Designing a minibinder against an archaeal GIY-YIG domain-containing protein

The target is a GIY-YIG domain-containing protein from Archaea.

Target sequence: MSVRKGTYVLFVTLGSDRNITVGARGPHLFKAGTYCYVGSAMAGLDQRLARHLAHEKTLKWHIDYLTTVCDSSEAWISYPEPIPECELADRVGALGGIPEMEHFGCSDCRCLTHLFRVDAGTKTDLVSELHLARYRSP

Starting binder sequence: SLLEEEELMEEIVLPMADELEKIIKKTTDPKEKKRLAKFLHEMLKLIPGFDGIDSFPEEIREAINQ

Structure prediction before any mutation:
């Protein structure tokens, strides 16, 4: 079976306010709520998302600092015709995602951020308007 | 193909990086710790979408920058 390749959003929910220092950044207060992280898995959705959805892991990506302390997470994919990662981030913002931290998850630094705060309405709009599919482990 | 190489690279690199990170944390010699942390950085640069040195824990970043 071929490896599935695409882009994705990860919804990460914090049940309480958390003061988190993301890598080289100073302490940042993340208010309780749901966050939307935009990423790309052109080497494979299943492998990348299995790691992101795991609670226990070493810290390698910016998002790891949230997923290792979050109350829940879930992923939605853009596949098999993926929206390119930077375009996906732009559309999250356009649909009501509020940038949470500049330069979060932006490996080439072209986008303002790949991390957004979203409410339930925005989450619903994102998955519908962007035709995202709920990720399920194979 | 290049895509197959990227898949293989992530499957091999991430477990090796996990082990290397454990070794770095146990290493007390500053020169050796720096060498290992720089190697970790070079390994992770092979993975598409790696966030860069900014995402590393403080101990590893300090080792690279000392």
């Amino acid at each position: 079976m071929s490896v599935r390749k695409g882009t994705y959003v990860l919804f990460v929910t914090l049940g309480s306010d958390r003061n988190i220092t993301v890598g080289a950044r100073g302490p940042h207060l993340f208010k309780a709520g749901t966050y939307c992280y935009v990423g790309s898995a052109m080497a494979g959705l299943d492998q990348r998302l299995a790691r992101h959805l795991a609670h226990e892991k070493t810290l390698k990506w910016h998002i790891d600092y949230l997923t290792t302390v979050c109350d829940s997470s879930e992923a939605w994919i853009s596949y098999p015709e993926p929206i390119p990662e930077c375009e996906l981030a732009d559309r999250v913002g356009a649909l009501g995602g509020i940038p949470e931290m500049e330069h979060f998850g932006c490996s080439d630094c072209r986008c303002l951020t790949h991390l957004f705060r979203v409410d339930a309405g925005t989450k619903t709009d994102l998955v519908s308007e962007l035709h995202l599919a709920r990720y399920r482990s194979p | 193909s290049l895509l197959e190489e990227e898949e293989l690279m992530e499957e091999i690199v991430l477990p090796m990086a996990d082990e290397l990170e454990k070794i770095i944390k146990k290493t007390t010699d500053p020169k050796e710790k720096k060498r290992l942390a720089k190697f970790l950085h070079e390994m992770l640069k092979l993975i598409p979408g790696f966030d860069g040195i900014d995402s590393f824990p403080e101990e590893i970043r300090e080792a690279i920058n000392q």

Every structure and outcome here is a computed prediction, not a laboratory measurement.

1. Problem: What does Leu44→Asp do in the binder's second helix? Solution: It is predicted to diminish binding, so the starting design remains the incumbent. Leucine rests against target Lys60. Aspartate adds a salt bridge to that lysine, but binder Asp18 and Glu21 lose theirs, suggesting that the acids compete for one charge.

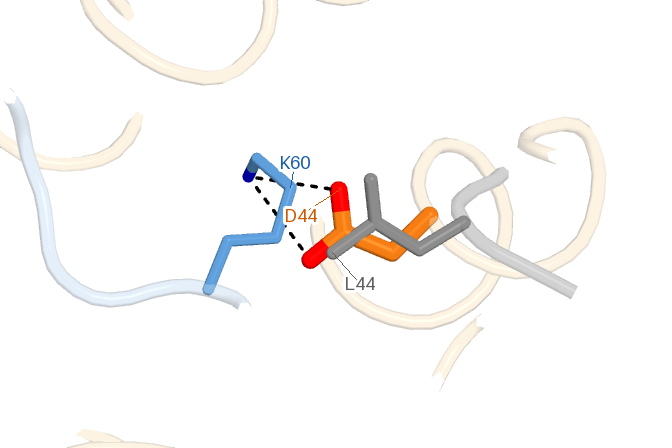
Leu44→Asp beside target Lys60, with the old side chain gray, the new one orange and target residues blue. In every panel, a dashed line is a polar contact in that particular model; the text counts only contacts that most of the models share.

2. Problem: How does Glu6→Tyr/Ser55→Phe fare, changing the first helix and the loop after the second? Solution: It is predicted to diminish binding sharply. Glu6 touched target Ala43, while Ser55 nestled against target Trp61 and His62 and hydrogen-bonded to the target's Lys60 backbone. The mutant cannot be placed reliably. Phenylalanine may be too bulky, though either substitution could be responsible.

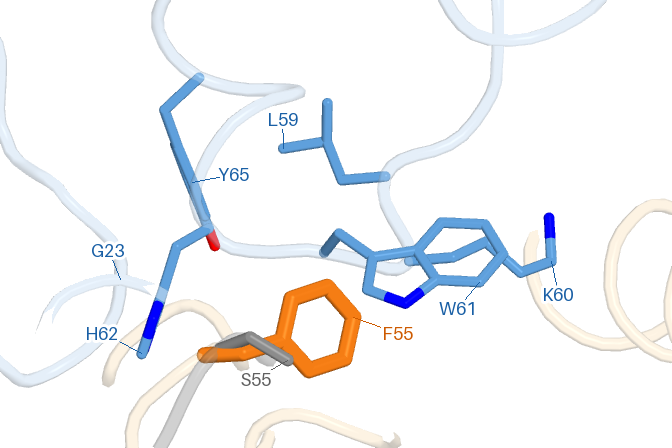
Ser55→Phe near target Lys60, Trp61, His62 and Tyr65.

3. Problem: What follows from Glu10→Phe in the first helix? Solution: Predicted binding is about unchanged, and the incumbent stays. A salt bridge to target Arg48 gives way to packing against target Gln47 and Arg48, which may compensate.

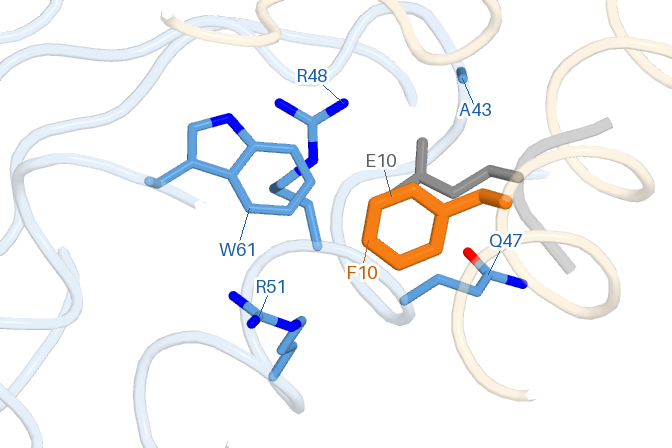
Glu10→Phe near target Gln47 and Arg48.

4. Problem: What about Ser55→Glu in the loop? Solution: This is predicted to diminish binding greatly. No dependable arrangement of the complex emerges. Serine's niche beside target Trp61 and His62 probably cannot accommodate a longer, charged side chain.

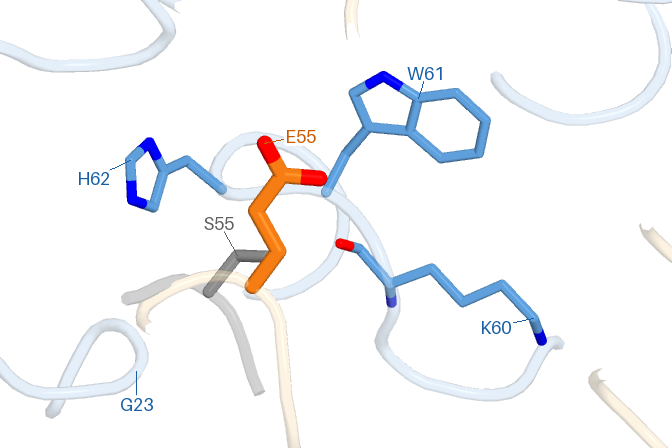
Ser55→Glu laid onto the incumbent's pose, near target Lys60, Trp61 and His62.

5. Problem: How does Glu7→Ala/Phe56→Leu, in the first helix and loop, compare? Solution: The pair is predicted to boost binding, and this mutant becomes the incumbent. Position 7 still touches target Val3, and position 56 keeps its backbone hydrogen bond to target Tyr65, while binder Glu21 loses its salt bridge to target Lys60. These contacts do not explain the gain, and neither substitution can be credited alone.

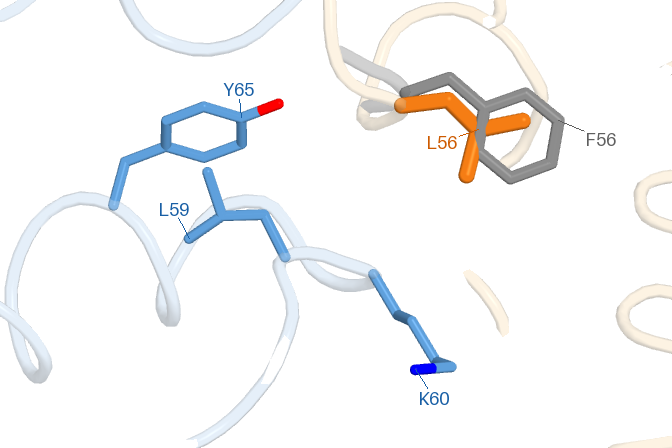
Phe56→Leu near target Leu59, Lys60 and Tyr65.

6. Problem: What happens with Glu21→Gln in the first helix? Solution: Predicted binding holds level, so glutamate stays. Where glutamate only leaned on target Thr58, glutamine hydrogen-bonds to target Thr58, Lys60 and the Leu59 backbone. These bonds may merely replace ones to water.

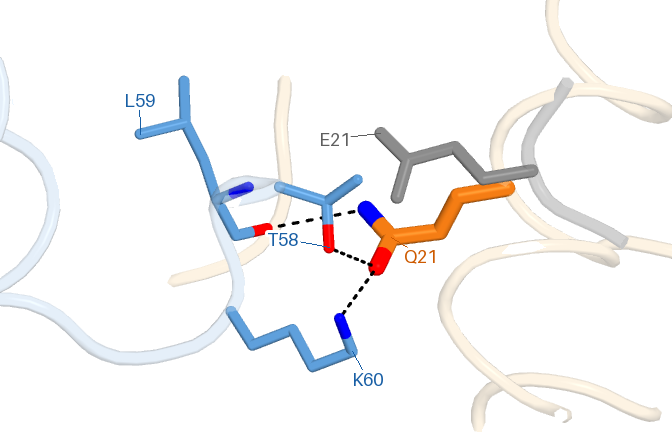
Glu21→Gln near target Thr58, Leu59 and Lys60.

7. Problem: What does Leu3→Met/Asp18→Glu do to the first helix? Solution: It is predicted to diminish binding severely. Leu3 lay against target Lys5, and Asp18 made a hydrogen bond to target Thr58 and a salt bridge to target Lys60. The mutant's placement is uncertain. Glutamate's extra length might spoil that geometry despite preserving the charge, but methionine could also contribute.

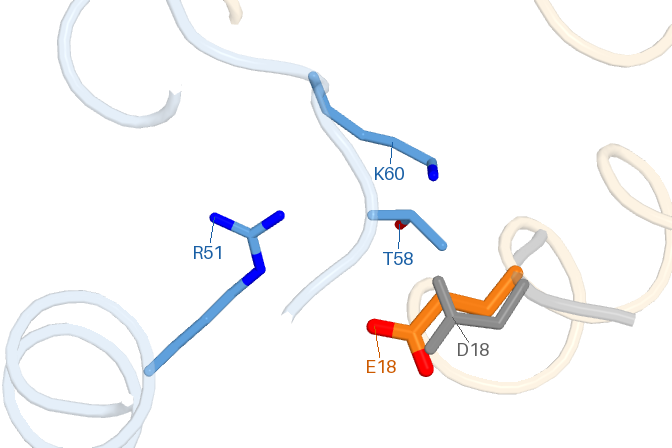
Asp18→Glu near target Arg51, Thr58 and Lys60.

8. Problem: And Asp18→Met by itself? Solution: This too is predicted to diminish binding greatly, leaving no trustworthy pose. Methionine cannot reproduce aspartate's polar bonds to target Thr58 and Lys60, so a short acid appears important here.

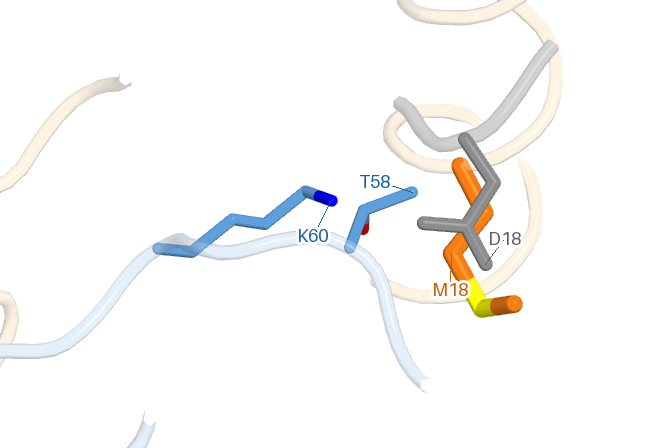
Asp18→Met near target Thr58 and Lys60.

9. Problem: How does Glu4→Phe fare, early in the first helix? Solution: Expected binding scarcely moves, and the incumbent stands. Glutamate only grazed target Met1 and Val3, whereas phenylalanine settles against that methionine. Gains and losses elsewhere may cancel: binder Asp51, for example, gains a hydrogen bond to target Tyr37, while binder Arg61 loses one to the backbone of target Gly23.

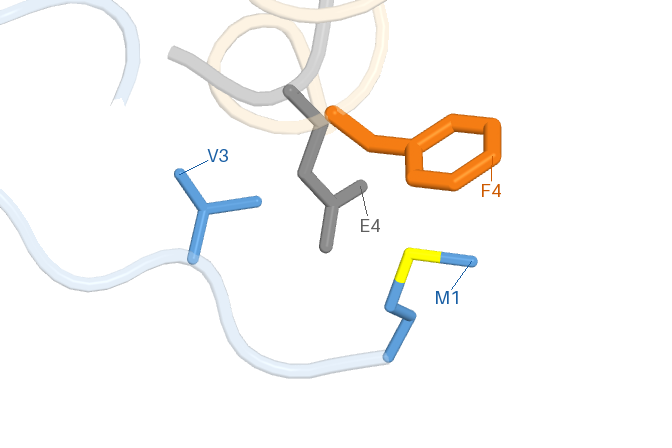
Glu4→Phe near target Met1 and Val3.

10. Problem: What comes of Glu11→Ile in the first helix? Solution: Isoleucine is predicted to boost binding and is carried forward. Both side chains lie against target Gln47, and binder Glu10 now does too. A nonpolar side chain may suit a contact that made no evident use of the charge.

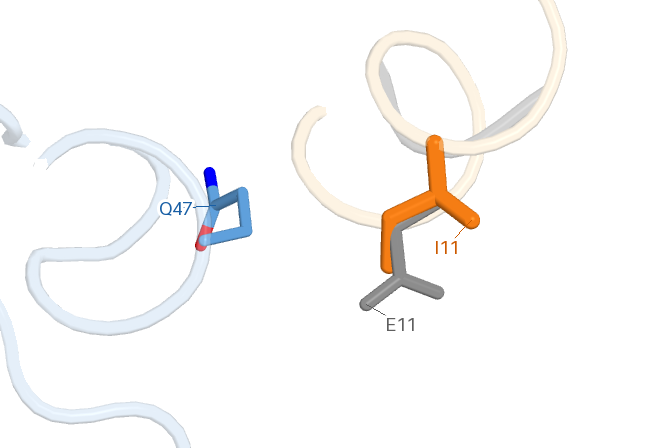
Glu11→Ile beside target Gln47.

11. Problem: What is the effect of Glu21→Arg/Asp54→Gly, in the first helix and loop? Solution: Together they are predicted to diminish binding steeply, with no reliable placement. In this incumbent, Glu21 bonds to target Thr58 and Lys60, while Asp54 hydrogen-bonds to target His62 and, backbone to backbone, to target Ala24. Arginine may repel the lysine and glycine may loosen the loop, but their effects cannot be separated.

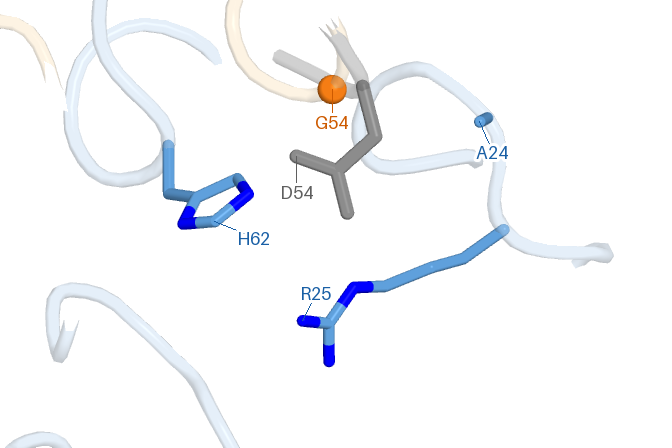
Asp54→Gly laid onto the incumbent's pose, near target Ala24, Arg25 and His62.

12. Problem: What about Leu44→Val/Pro48→Gly, in the second helix and loop? Solution: The combination is predicted to diminish binding greatly. Yet position 44 still touches target Lys60, and position 48 keeps its backbone hydrogen bond to target Arg48, so the contacts offer no explanation. Glycine's flexibility or valine's weaker preference for helices might matter.

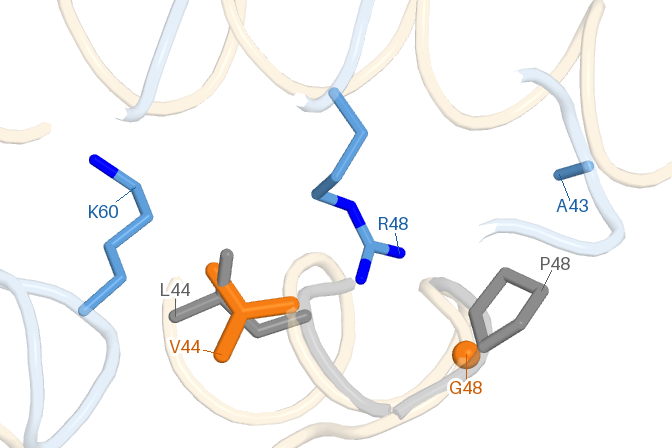
Leu44→Val/Pro48→Gly near target Ala43, Arg48 and Lys60.

13. Problem: What does the charge reversal Lys22→Glu do in the first helix? Solution: It is predicted to leave binding much the same and is not kept. Neither side chain engages the target consistently, which probably explains the indifference.

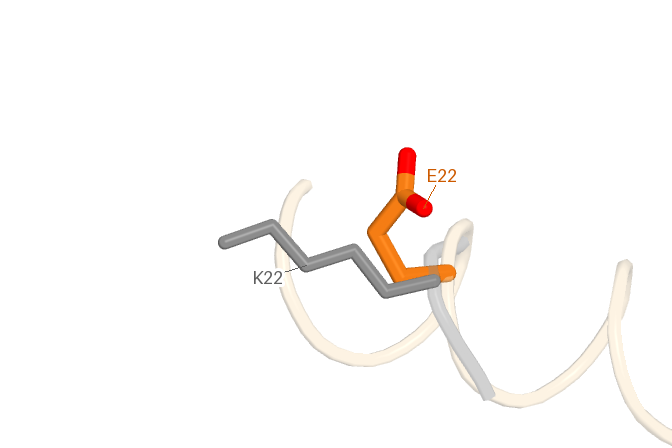
Lys22→Glu, with no target residue near enough to draw.

14. Problem: How does Leu14→Asp/Ser55→Glu, in the first helix and loop, compare? Solution: It is predicted to diminish binding sharply. Leu14 and Ser55 both contacted target Lys60 and Trp61, and the mutant has no dependable pose. Ser55→Glu was very damaging alone in an earlier design, so it could suffice here.

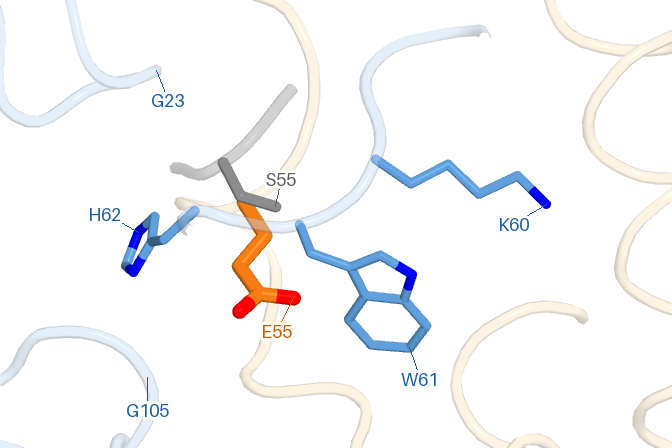
Ser55→Glu near target Lys60, Trp61 and His62.

15. Problem: What, then, does Leu14→Asp do alone? Solution: It is predicted to diminish binding, so leucine stays. Packing against target Lys60 and Trp61 is exchanged for salt bridges to target Arg51 and Lys60, and binder Leu56 loses its backbone hydrogen bond to target Tyr65. The charge pairs apparently do not repay the loss of nonpolar contact with the tryptophan.

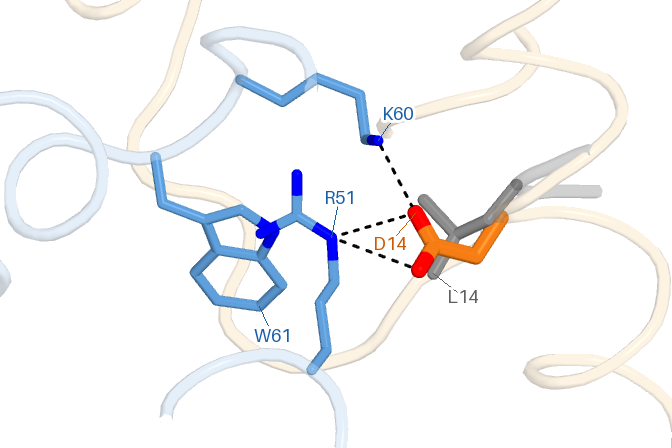
Leu14→Asp near target Arg51, Lys60 and Trp61.

16. Problem: What happens with Pro15→Lys, within the first helix? Solution: The substitution is predicted to boost binding, giving a new incumbent. Neither residue makes lasting contact with the target. Elsewhere, binder Glu6 gains a salt bridge to target Lys5 and binder Glu10 a hydrogen bond to target Gln47, while binder Glu21 and Pro57 lose packing against target Thr58 and Leu59, respectively. Proline distorts helices, so replacing it may let this one seat better.

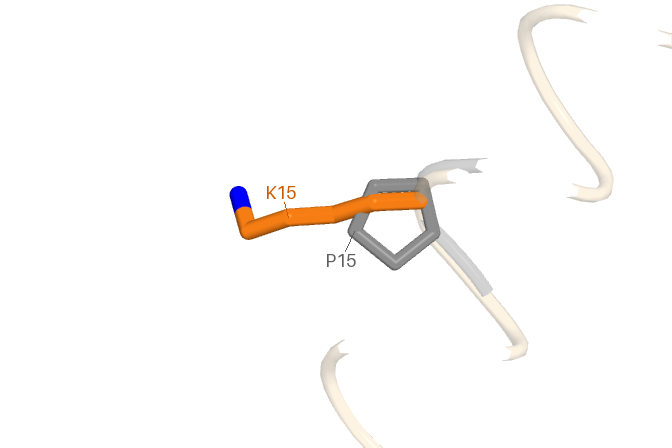
Pro15→Lys, with no target residue near enough to draw.

17. Problem: How does Glu21→Gln fare in this incumbent? Solution: Predicted binding is again essentially unchanged, and glutamate remains. It only brushes target Thr58 and Lys60, whereas glutamine packs against both and hydrogen-bonds to target Lys60 and the Leu59 backbone. Extra contacts need not improve a design.

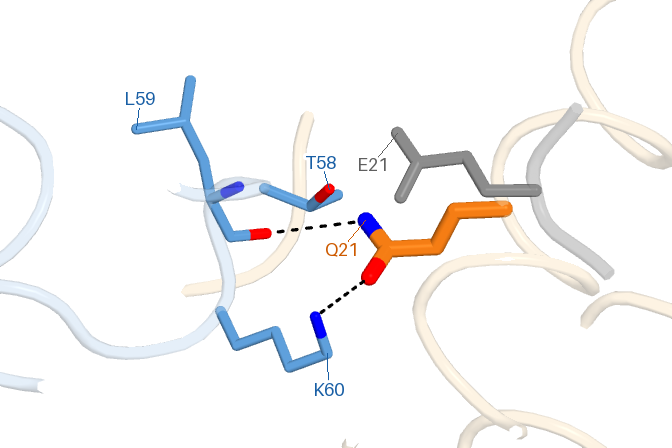
Glu21→Gln beside target Thr58, Leu59 and Lys60.

18. Problem: What follows from Ala7→Met/Glu10→Ala in the first helix? Solution: The pair is predicted to diminish binding severely and is dropped. Methionine keeps the contact with target Val3 and reaches target Gln47, but Ala10 gives up glutamate's bonds to target Gln47 and Arg48, and binder Glu6 loses its salt bridge to target Lys5. Since phenylalanine was tolerated at position 10, lost reach may matter more than lost charge, though methionine could share the blame.

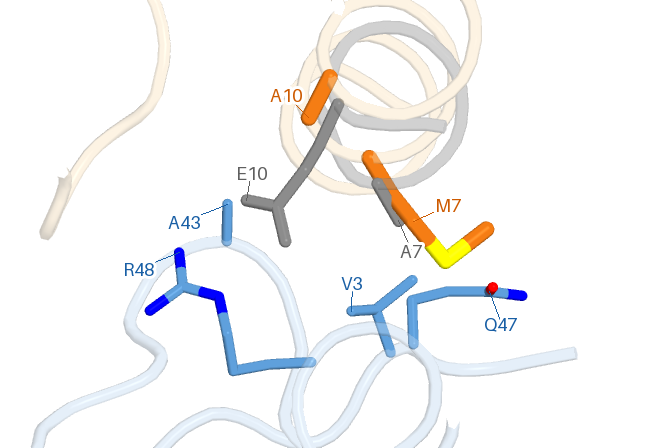
Ala7→Met/Glu10→Ala near target Val3, Ala43, Gln47 and Arg48.

The best design carries Glu7→Ala/Glu11→Ile/Pro15→Lys/Phe56→Leu. Together these substitutions are predicted to boost binding greatly over the start, with a confidently modelled interface.

Final binder sequence: SLLEEEALMEIIVLKMADELEKIIKKTTDPKEKKRLAKFLHEMLKLIPGFDGIDSLPEEIREAINQ

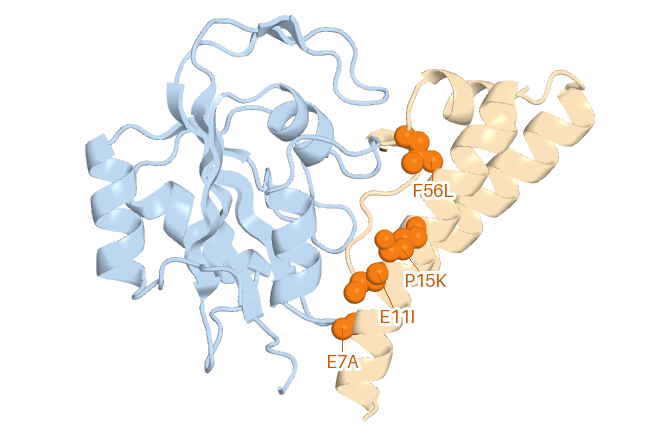
The final complex, with the target pale blue, the binder pale orange and side chains that differ from the start as orange spheres.

What does this target want? The predictions favor a binder that surrounds target Lys60, Trp61 and His62. On the binder's helices, that means nonpolar Leu14 and Leu44 and the short acid Asp18. In its loop, it means small, polar Ser55, with Ile47, Pro48, Gly49, Asp51 and Asp54 supplying further packing and hydrogen bonds, although none of those was varied alone. Toward target Gln47 and Arg48, the predictions favor a side chain with reach at binder position 10 and nonpolar Ile11, on a helix with lysine rather than proline at 15.

They disfavor acids at binder positions 14 and 44, even when salt bridges form, as well as larger residues at 55 and possibly glycine at 48 or 54. The single substitutions tried at binder positions 4, 21 and 22 make little predicted difference.